The surface this nanobody comes to cover spans several β-strands, a helix and nearby loops of a pyridoxamine 5'-phosphate oxidase N-terminal domain-containing protein from Actinomycetes. It mixes nonpolar side chains, mostly valines, with charged arginines and aspartates.

Target sequence: MSRHGLDWDDPRLDGFWSQRRYATVTTLRRDGRPHTVPVAPVVDRTGRRVLILAAGSSQKVRNVEAAGGEARVTVCEIDGRHWVTVEGRAHVVRDPAVVADAERRYAERFRQPRVNPERVIVVVDVDRLLGTLGER

Starting nanobody (VHH): EVQLVESGGGLVQPGGSLRLSCAASGFSSGFVNMAWFRQAPGKEREFVAESRSFGGTNYGASVVGRFTMSRDDSKNTVYLQMNSLRAEDTAVYYCAAGYRSGGRSIFKYWGQGTLVTVSS

In silico complex, binder last:
Amino acid sequence: MSRHGLDWDDPRLDGFWSQRRYATVTTLRRDGRPHTVPVAPVVDRTGRRVLILAAGSSQKVRNVEAAGGEARVTVCEIDGRHWVTVEGRAHVVRDPAVVADAERRYAERFRQPRVNPERVIVVVDVDRLLGTLGER
Amino acid sequence: EVQLVESGGGLVQPGGSLRLSCAASGFSSGFVNMAWFRQAPGKEREFVAESRSFGGTNYGASVVGRFTMSRDDSKNTVYLQMNSLRAEDTAVYYCAAGYRSGGRSIFKYWGQGTLVTVSS
Repeated sequence: MSRHGLDWDDPRLDGFWSQRRYATVTTLRRDGRPHTVPVAPVVDRTGRRVLILAAGSSQKVRNVEAAGGEARVTVCEIDGRHWVTVEGRAHVVRDPAVVADAERRYAERFRQPRVNPERVIVVVDVDRLLGTLGER
Repeated sequence: EVQLVESGGGLVQPGGSLRLSCAASGFSSGFVNMAWFRQAPGKEREFVAESRSFGGTNYGASVVGRFTMSRDDSKNTVYLQMNSLRAEDTAVYYCAAGYRSGGRSIFKYWGQGTLVTVSS
């Protein structure tokens, strides 16, 4: 069987993450049931992290905070036959300076985000990259 | 380009204090784990302190209670306040930056170091 592991240095990731697209994020509720919703992920390759802009009251934020700073999450980004999944551990950052920096990075990949005074950042420290990006 | 530049080292008497600074560029310090390490002549590099991006500061056993790490994200700078210095604190002090993976801190970026000499 082919292996789906990806290295952070794979040059095909440059093209993949430069395109605007939504992904799904999956977090776990307190009882272990999955919660999956769409997100617009921002990839920070220097920090090997994924940043997700979210409302502080959202269920995904509550799920991550309930897990105490090491919440297991996945983020799956799909483009037809090509896909990249992040498996990692997440926490929530509420510091306005961090939120503002994440908003600037969001604008680079997507568009200027709407003003949202309750915005927080779900930060996913990436343990593993998986996916299929076509021919090598 | 990620760069880390330490400053503030020097000669100090035992019992004295110094404050080290590490200026970061090429990334926002609020998004990475920052740490201080030190290396005395002829010894292996020793962990001093870590400030993780989601909070929590950890210290090495030899410095806990005497050293305090802090950050000023508006200046993209981290600090190490060193009090009650001892001769065994003499070392080159390095600033490091990295990320967490697999539940462990990994420090990929390093400064050039600043020398601290504690001598009577």

All structures and outcomes here are computed rather than measured, and each shift in binding reflects how a structure prediction model rates that mutant's interface. Residues are numbered sequentially along each chain, not by an antibody scheme. Every change lies in the binder's recognition loops, CDR1 to CDR3. Each mutant is made from and compared with the baseline, the best design so far.

## Mutant 1: Phe54Ser and Tyr99Gln

Phe54Ser in CDR2 and Tyr99Gln in CDR3 together are predicted to weaken binding. Both replace an aromatic ring with a smaller polar group. Neither the starting design nor this mutant is placed reliably on the target, so contacts cannot explain the loss.

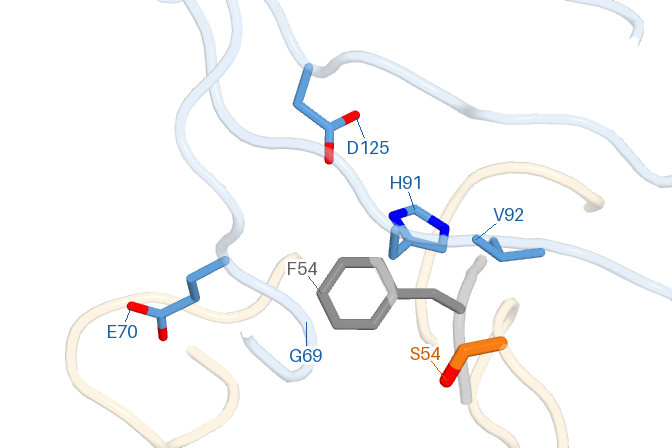
Phe54Ser, with the old side chain in gray, the new one in orange, and target residues including His91, Val92 and Asp125 in blue. Throughout, dashed lines are the polar contacts of just the one model drawn; the text goes by what most predictions agree on, which may be fewer bonds.

## Mutant 2: Tyr99Gln and Gly103Asp

Pairing Tyr99Gln with Gly103Asp also underperforms in silico. CDR3 loses a ring and a flexible glycine while gaining a negative charge. Its placement stays uncertain, and the shared Tyr99Gln is not tested alone.

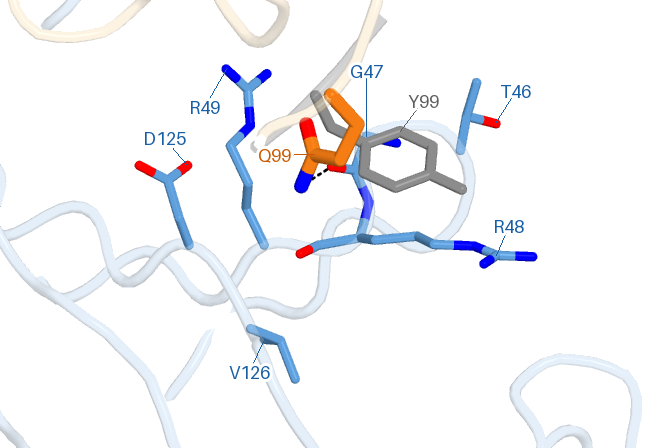
Tyr99Gln, shown with target residues including Thr46, Gly47, Arg48 and Arg49.

## Mutant 3: Phe31Lys, Val32Tyr and Arg52Lys

With Phe31Lys, Val32Tyr and Arg52Lys, predicted affinity is lower. CDR1 gains a charge and has its ring shifted along by a position, while CDR2 keeps its positive charge. No dependable binding mode shows which change matters.

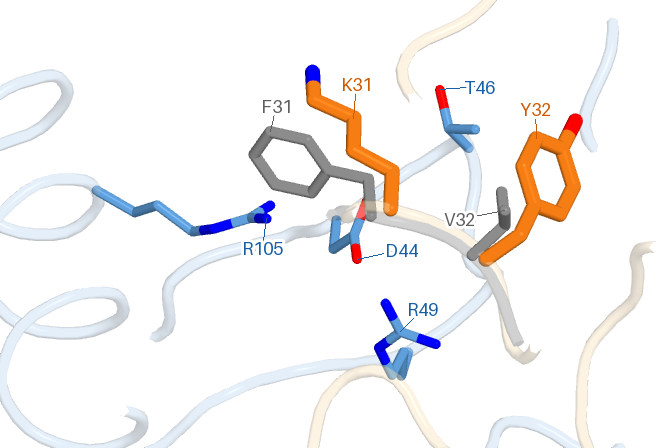
Phe31Lys and Val32Tyr near target Asp44, Thr46, Arg49 and Arg105, with the old binder overlaid on the new pose.

## Mutant 4: Phe31Tyr, Phe54Ile and Tyr99Gly

The combination of Phe31Tyr, Phe54Ile and Tyr99Gly is inferior by the score. Removing rings from CDR2 and CDR3 may cost packing surface, but the modelled complex is too uncertain to confirm this.

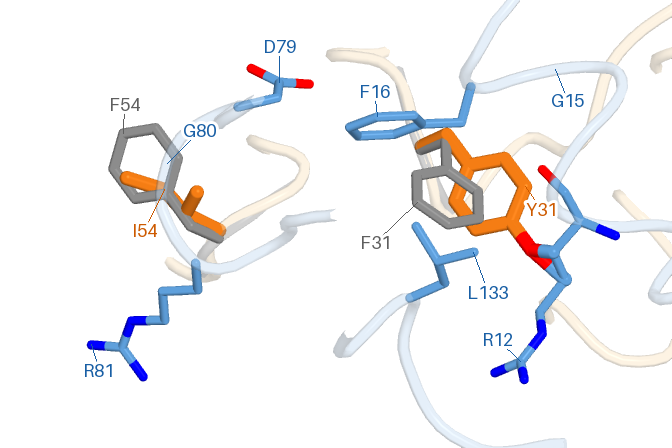
Phe31Tyr and Phe54Ile near target Arg12, Phe16 and Arg81, with the old binder overlaid on the new pose.

## Mutant 5: Ser53Thr and Tyr109Met

Ser53Thr with Tyr109Met probably underperforms in silico. CDR2 keeps a hydroxyl and adds a methyl group, while CDR3 trades a ring for a flexible chain. There are no trustworthy contacts to interpret.

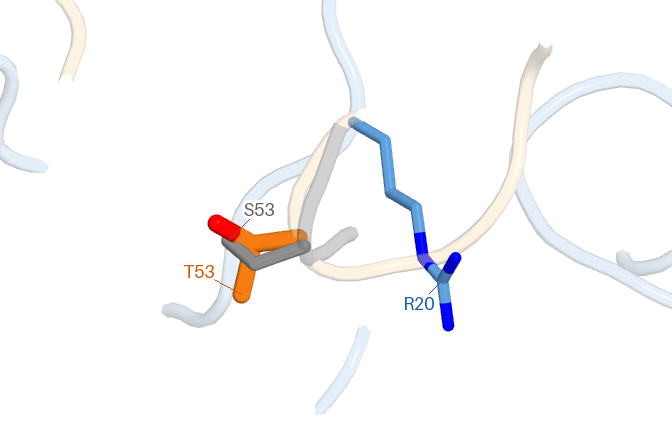
Ser53Thr near target Arg20, with the old binder overlaid on the new pose.

## Mutant 6: Phe31Asp and Phe54His

A binder carrying Phe31Asp and Phe54His is predicted to bind more weakly. Both changes make hydrophobic positions more polar and so potentially costlier to bury, though the binder's position remains unresolved.

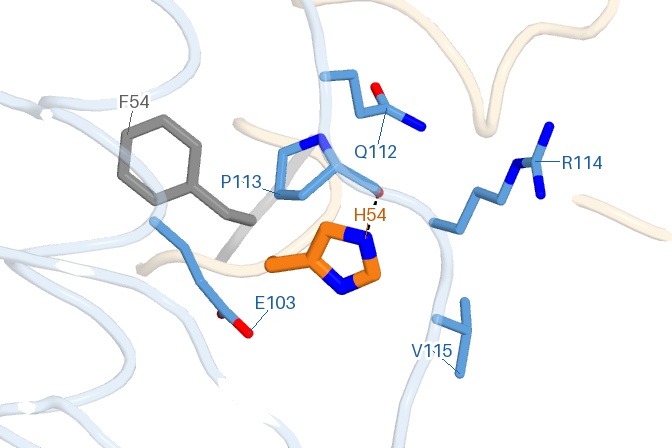
Phe54His near target Glu103, Gln112 and Arg114, with the old binder overlaid on the new pose.

## Mutant 7: Tyr99Arg and Tyr109Phe

Predicted affinity is lower after Tyr99Arg and Tyr109Phe. CDR3 gains a positive charge and loses its tyrosine hydroxyls, again without a settled interface to explain the result.

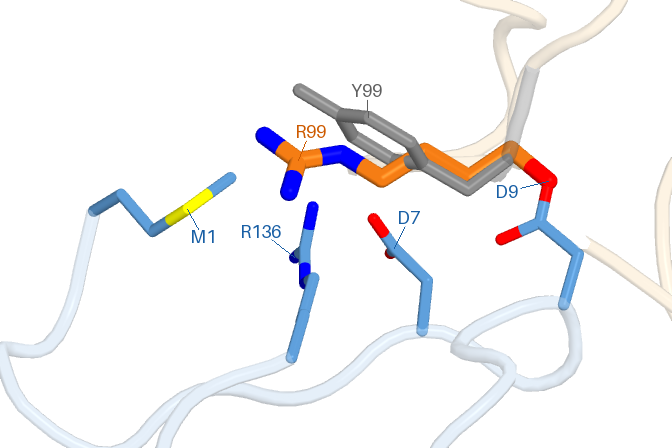
Tyr99Arg near target Met1, Asp7, Asp9 and Arg136, with the old binder overlaid on the new pose.

## Mutant 8: Phe27Ser and Tyr99Glu

Phe27Ser and Tyr99Glu are jointly predicted to weaken binding. Aromatic side chains give way to polar ones in CDR1 and CDR3, but the structural cause is unclear.

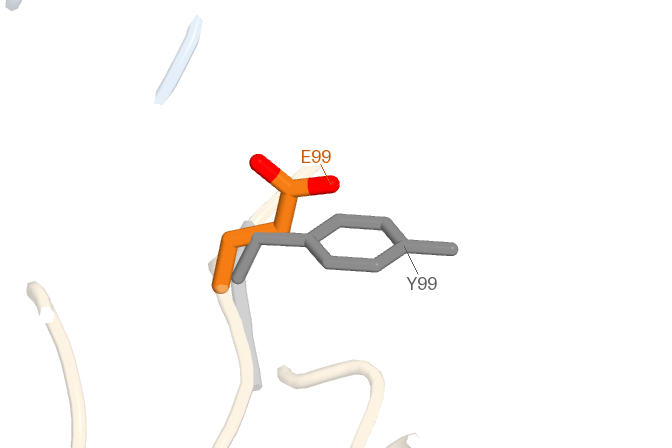
Tyr99Glu, with the old binder overlaid on the new pose and no target residue near enough to draw.

## Mutant 9: Gly30Ile and Val32Ile

Gly30Ile and Val32Ile leave predicted affinity about the same. Extra aliphatic bulk in CDR1 produces no well-defined complex, and the starting design remains the baseline.

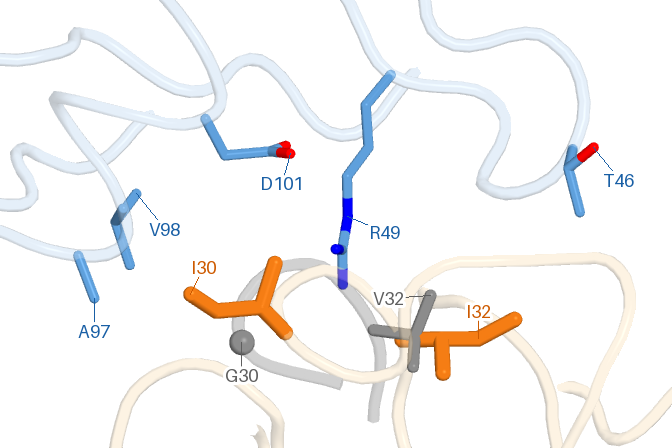
Gly30Ile and Val32Ile with target Thr46, Arg49, Ala97, Val98 and Asp101.

## Mutant 10: Phe31Pro and Tyr109Leu

Phe31Pro with Tyr109Leu roughly matches the baseline in silico and is not kept. Binder Pro31 only grazes target Asp44 and Arg105, and binder Leu109 makes no consistent contact, so neither appears to offer an anchor.

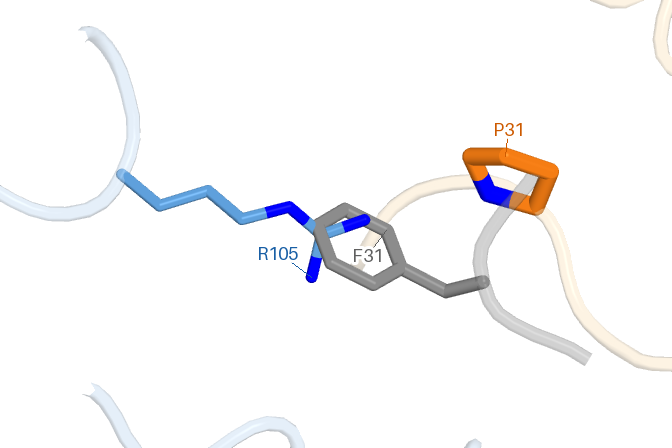
Phe31Pro near target Arg105, with the old binder overlaid on the new pose.

## Mutant 11: Phe31Trp, Ser101Pro and Gly102Glu

Phe31Trp, Ser101Pro and Gly102Glu are predicted to strengthen binding, and this mutant becomes the baseline. Where the starting design has no defined interface, binder Trp31 now rests against target Asp44, Leu51, Val98, Asp101 and Ala102. It also forms a hydrogen bond to target Asp101 and a backbone hydrogen bond with target Arg49. The broad indole ring plausibly suits this partly nonpolar patch between strand and helix.

In CDR3, Pro101 only brushes target Arg89, Val126 and Asp127. Binder Glu102 lies against target Asp127 and makes a backbone hydrogen bond with it, although this brings like charges close. The changes arrive together, so none can take sole credit.

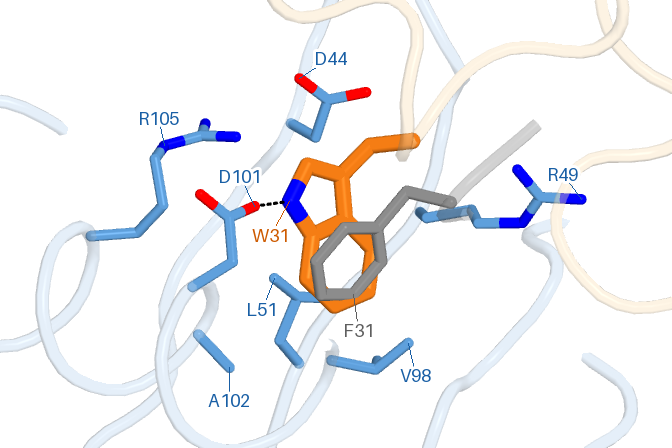
Phe31Trp among target Asp44, Arg49, Leu51, Val98, Asp101, Ala102 and Arg105.

## Mutant 12: Ser28Lys and Gly30Arg

With Ser28Lys and Gly30Arg, the nanobody is predicted to bind far more tightly, and both are carried forward. Binder Gly30 has no lasting contact, whereas Arg30 lies against target Val98 and Asp101 and forms a salt bridge with the latter. Arginine seems well matched to this helix, offering a hydrocarbon stem to the valine and a positive tip to the aspartate.

Binder position 28 merely exchanges a light touch on target Arg105 for one on Asp44. Elsewhere, binder Arg52 gains a backbone hydrogen bond with target Arg49, and binder Trp31 loses its hydrogen bond to target Asp101. The salt bridge is a plausible contributor, but no mutant isolates it.

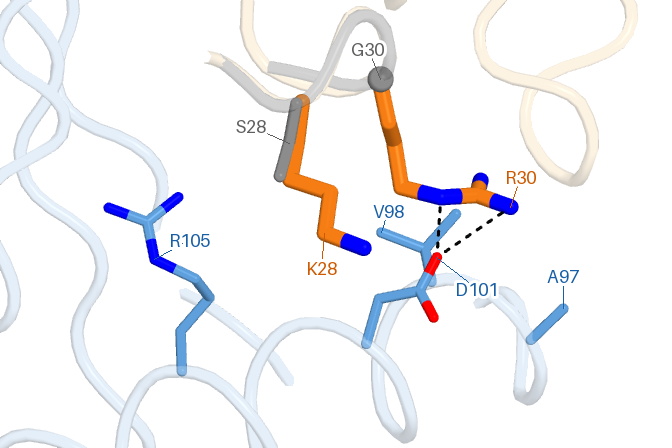
Gly30Arg and Ser28Lys with target Ala97, Val98, Asp101 and Arg105.

## Mutant 13: Asn33Thr and Glu102Tyr

Predicted affinity is far lower with Asn33Thr and Glu102Tyr, so the baseline stands. In that baseline, binder Asn33 hydrogen-bonds to target Arg49, and binder Glu102 engages target Asp127. The mutant can no longer be placed with confidence. Threonine may lack the reach of the asparagine amide, or tyrosine may fit poorly where glutamate sits. Removing the like-charge pairing is evidently not enough to compensate.

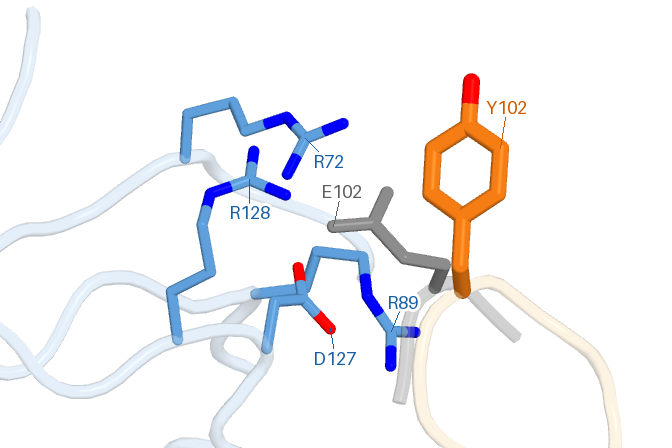
Glu102Tyr near target Arg72, Arg89, Asp127 and Arg128, with the mutant overlaid on the earlier design's pose.

## Mutant 14: Ser29Thr and Arg52Leu

Ser29Thr with Arg52Leu outperforms the baseline in silico and replaces it. Binder position 29 makes no steady contact before or after. Binder Leu52 gives up the backbone hydrogen bond with target Arg49 and finds no new partner, while binder Arg30 loses its packing against target Asp101 but keeps the salt bridge. These contacts do not explain the gain, which may arise indirectly through loop shape or overall charge.

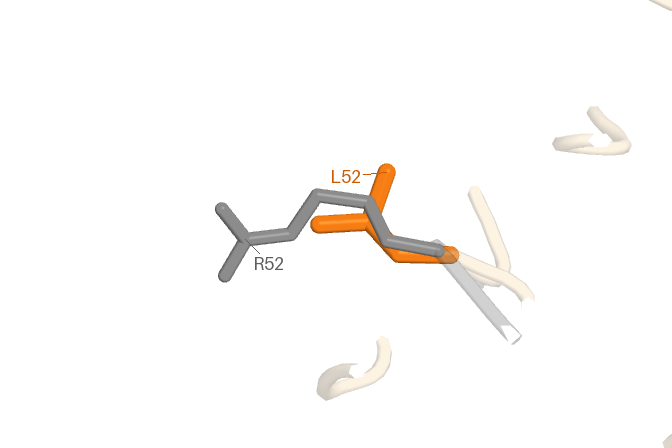
Arg52Leu, with no target residue near enough to draw.

## Mutant 15: Asn33Phe and Tyr99Val

Asn33Phe with Tyr99Val is far inferior by the score and is discarded. In the baseline, binder Tyr99 sits against target Gly47 and Arg48 and hydrogen-bonds to that arginine, while binder Asn33 bonds to target Arg49. Neither new side chain can form hydrogen bonds, which may be why the mutant has no reliable placement. Both replacements of Asn33 accompany large predicted losses, though each comes with another change.

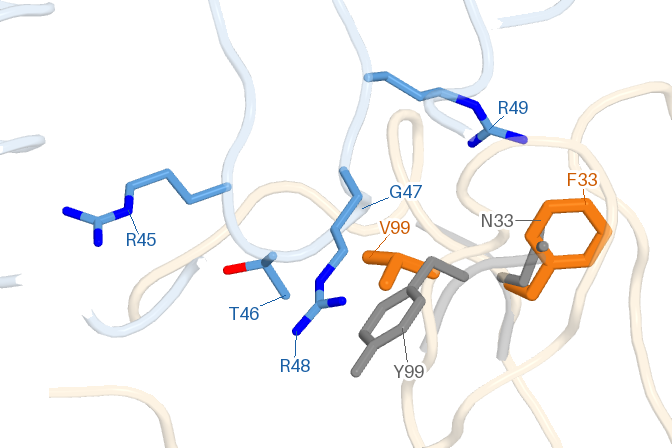
Tyr99Val and Asn33Phe near target Arg45 through Arg49, with the mutant overlaid on the earlier design's pose.

## Mutant 16: Phe54Ile and Pro101Phe

Phe54Ile and Pro101Phe are predicted to weaken binding greatly, and neither is kept. Binder Phe54 spans target Arg49, His91, Val93, Val98 and Val123, whereas the smaller isoleucine no longer packs against Arg49 or Val98.

Binder Phe101 now presses on target Asp127, and binder Glu102 loses its packing there. Binder Val32 also loses packing on target Gly47, and binder Arg100 its backbone hydrogen bond with target Arg89. New packing of binder Arg30 on target Asp101 and binder Arg100 on target Asp125 does not compensate. Reduced coverage by CDR2, a rearranged CDR3, or both may be responsible.

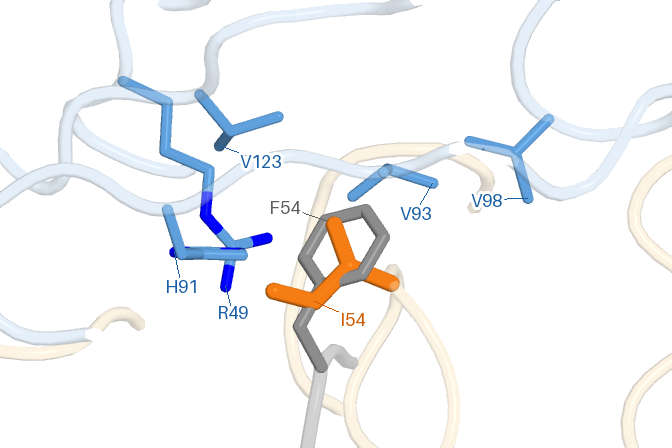
Phe54Ile with target Arg49, His91, Val93, Val98 and Val123.

## What the target favors

The best design is mutant 14, which carries Ser28Lys, Ser29Thr, Gly30Arg, Phe31Trp, Arg52Leu, Ser101Pro and Gly102Glu. Its interface is modelled confidently, and its predicted affinity is far higher than that of the start.

Final sequence: EVQLVESGGGLVQPGGSLRLSCAASGFKTRWVNMAWFRQAPGKEREFVAESLSFGGTNYGASVVGRFTMSRDDSKNTVYLQMNSLRAEDTAVYYCAAGYRPEGRSIFKYWGQGTLVTVSS

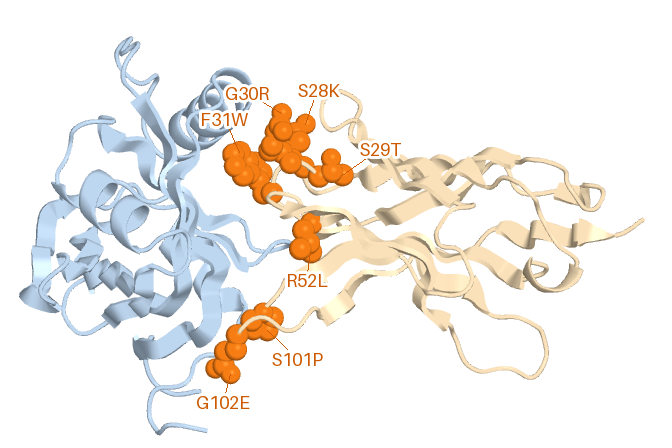
The whole final complex, with the target in pale blue, the binder in pale orange, and side chains that differ from the start as orange spheres.

The predictions favor large aromatics at binder positions 31 and 54, which between them cover the nonpolar patch of target Leu51, Val93, Val98 and Val123. Around this core they favor complementary charges: binder Arg30 with target Asp101, binder Glu102 with target Arg128, and binder Lys108 with target Asp9, despite the nearby target Arg48.

Hydrogen-bonding side chains appear to suit the central arginines, with binder Asn33 and Ser53 meeting target Arg49, and binder Tyr99 meeting target Arg48. Binder Phe27, Val32 and Tyr109 add nonpolar packing around target Thr46.

The predictions argue against shrinking binder Phe54, replacing Asn33 or Tyr99, charging position 31, or placing bulky rings at positions 101 and 102. Each of these preferences is an inference, because every mutant combines several changes.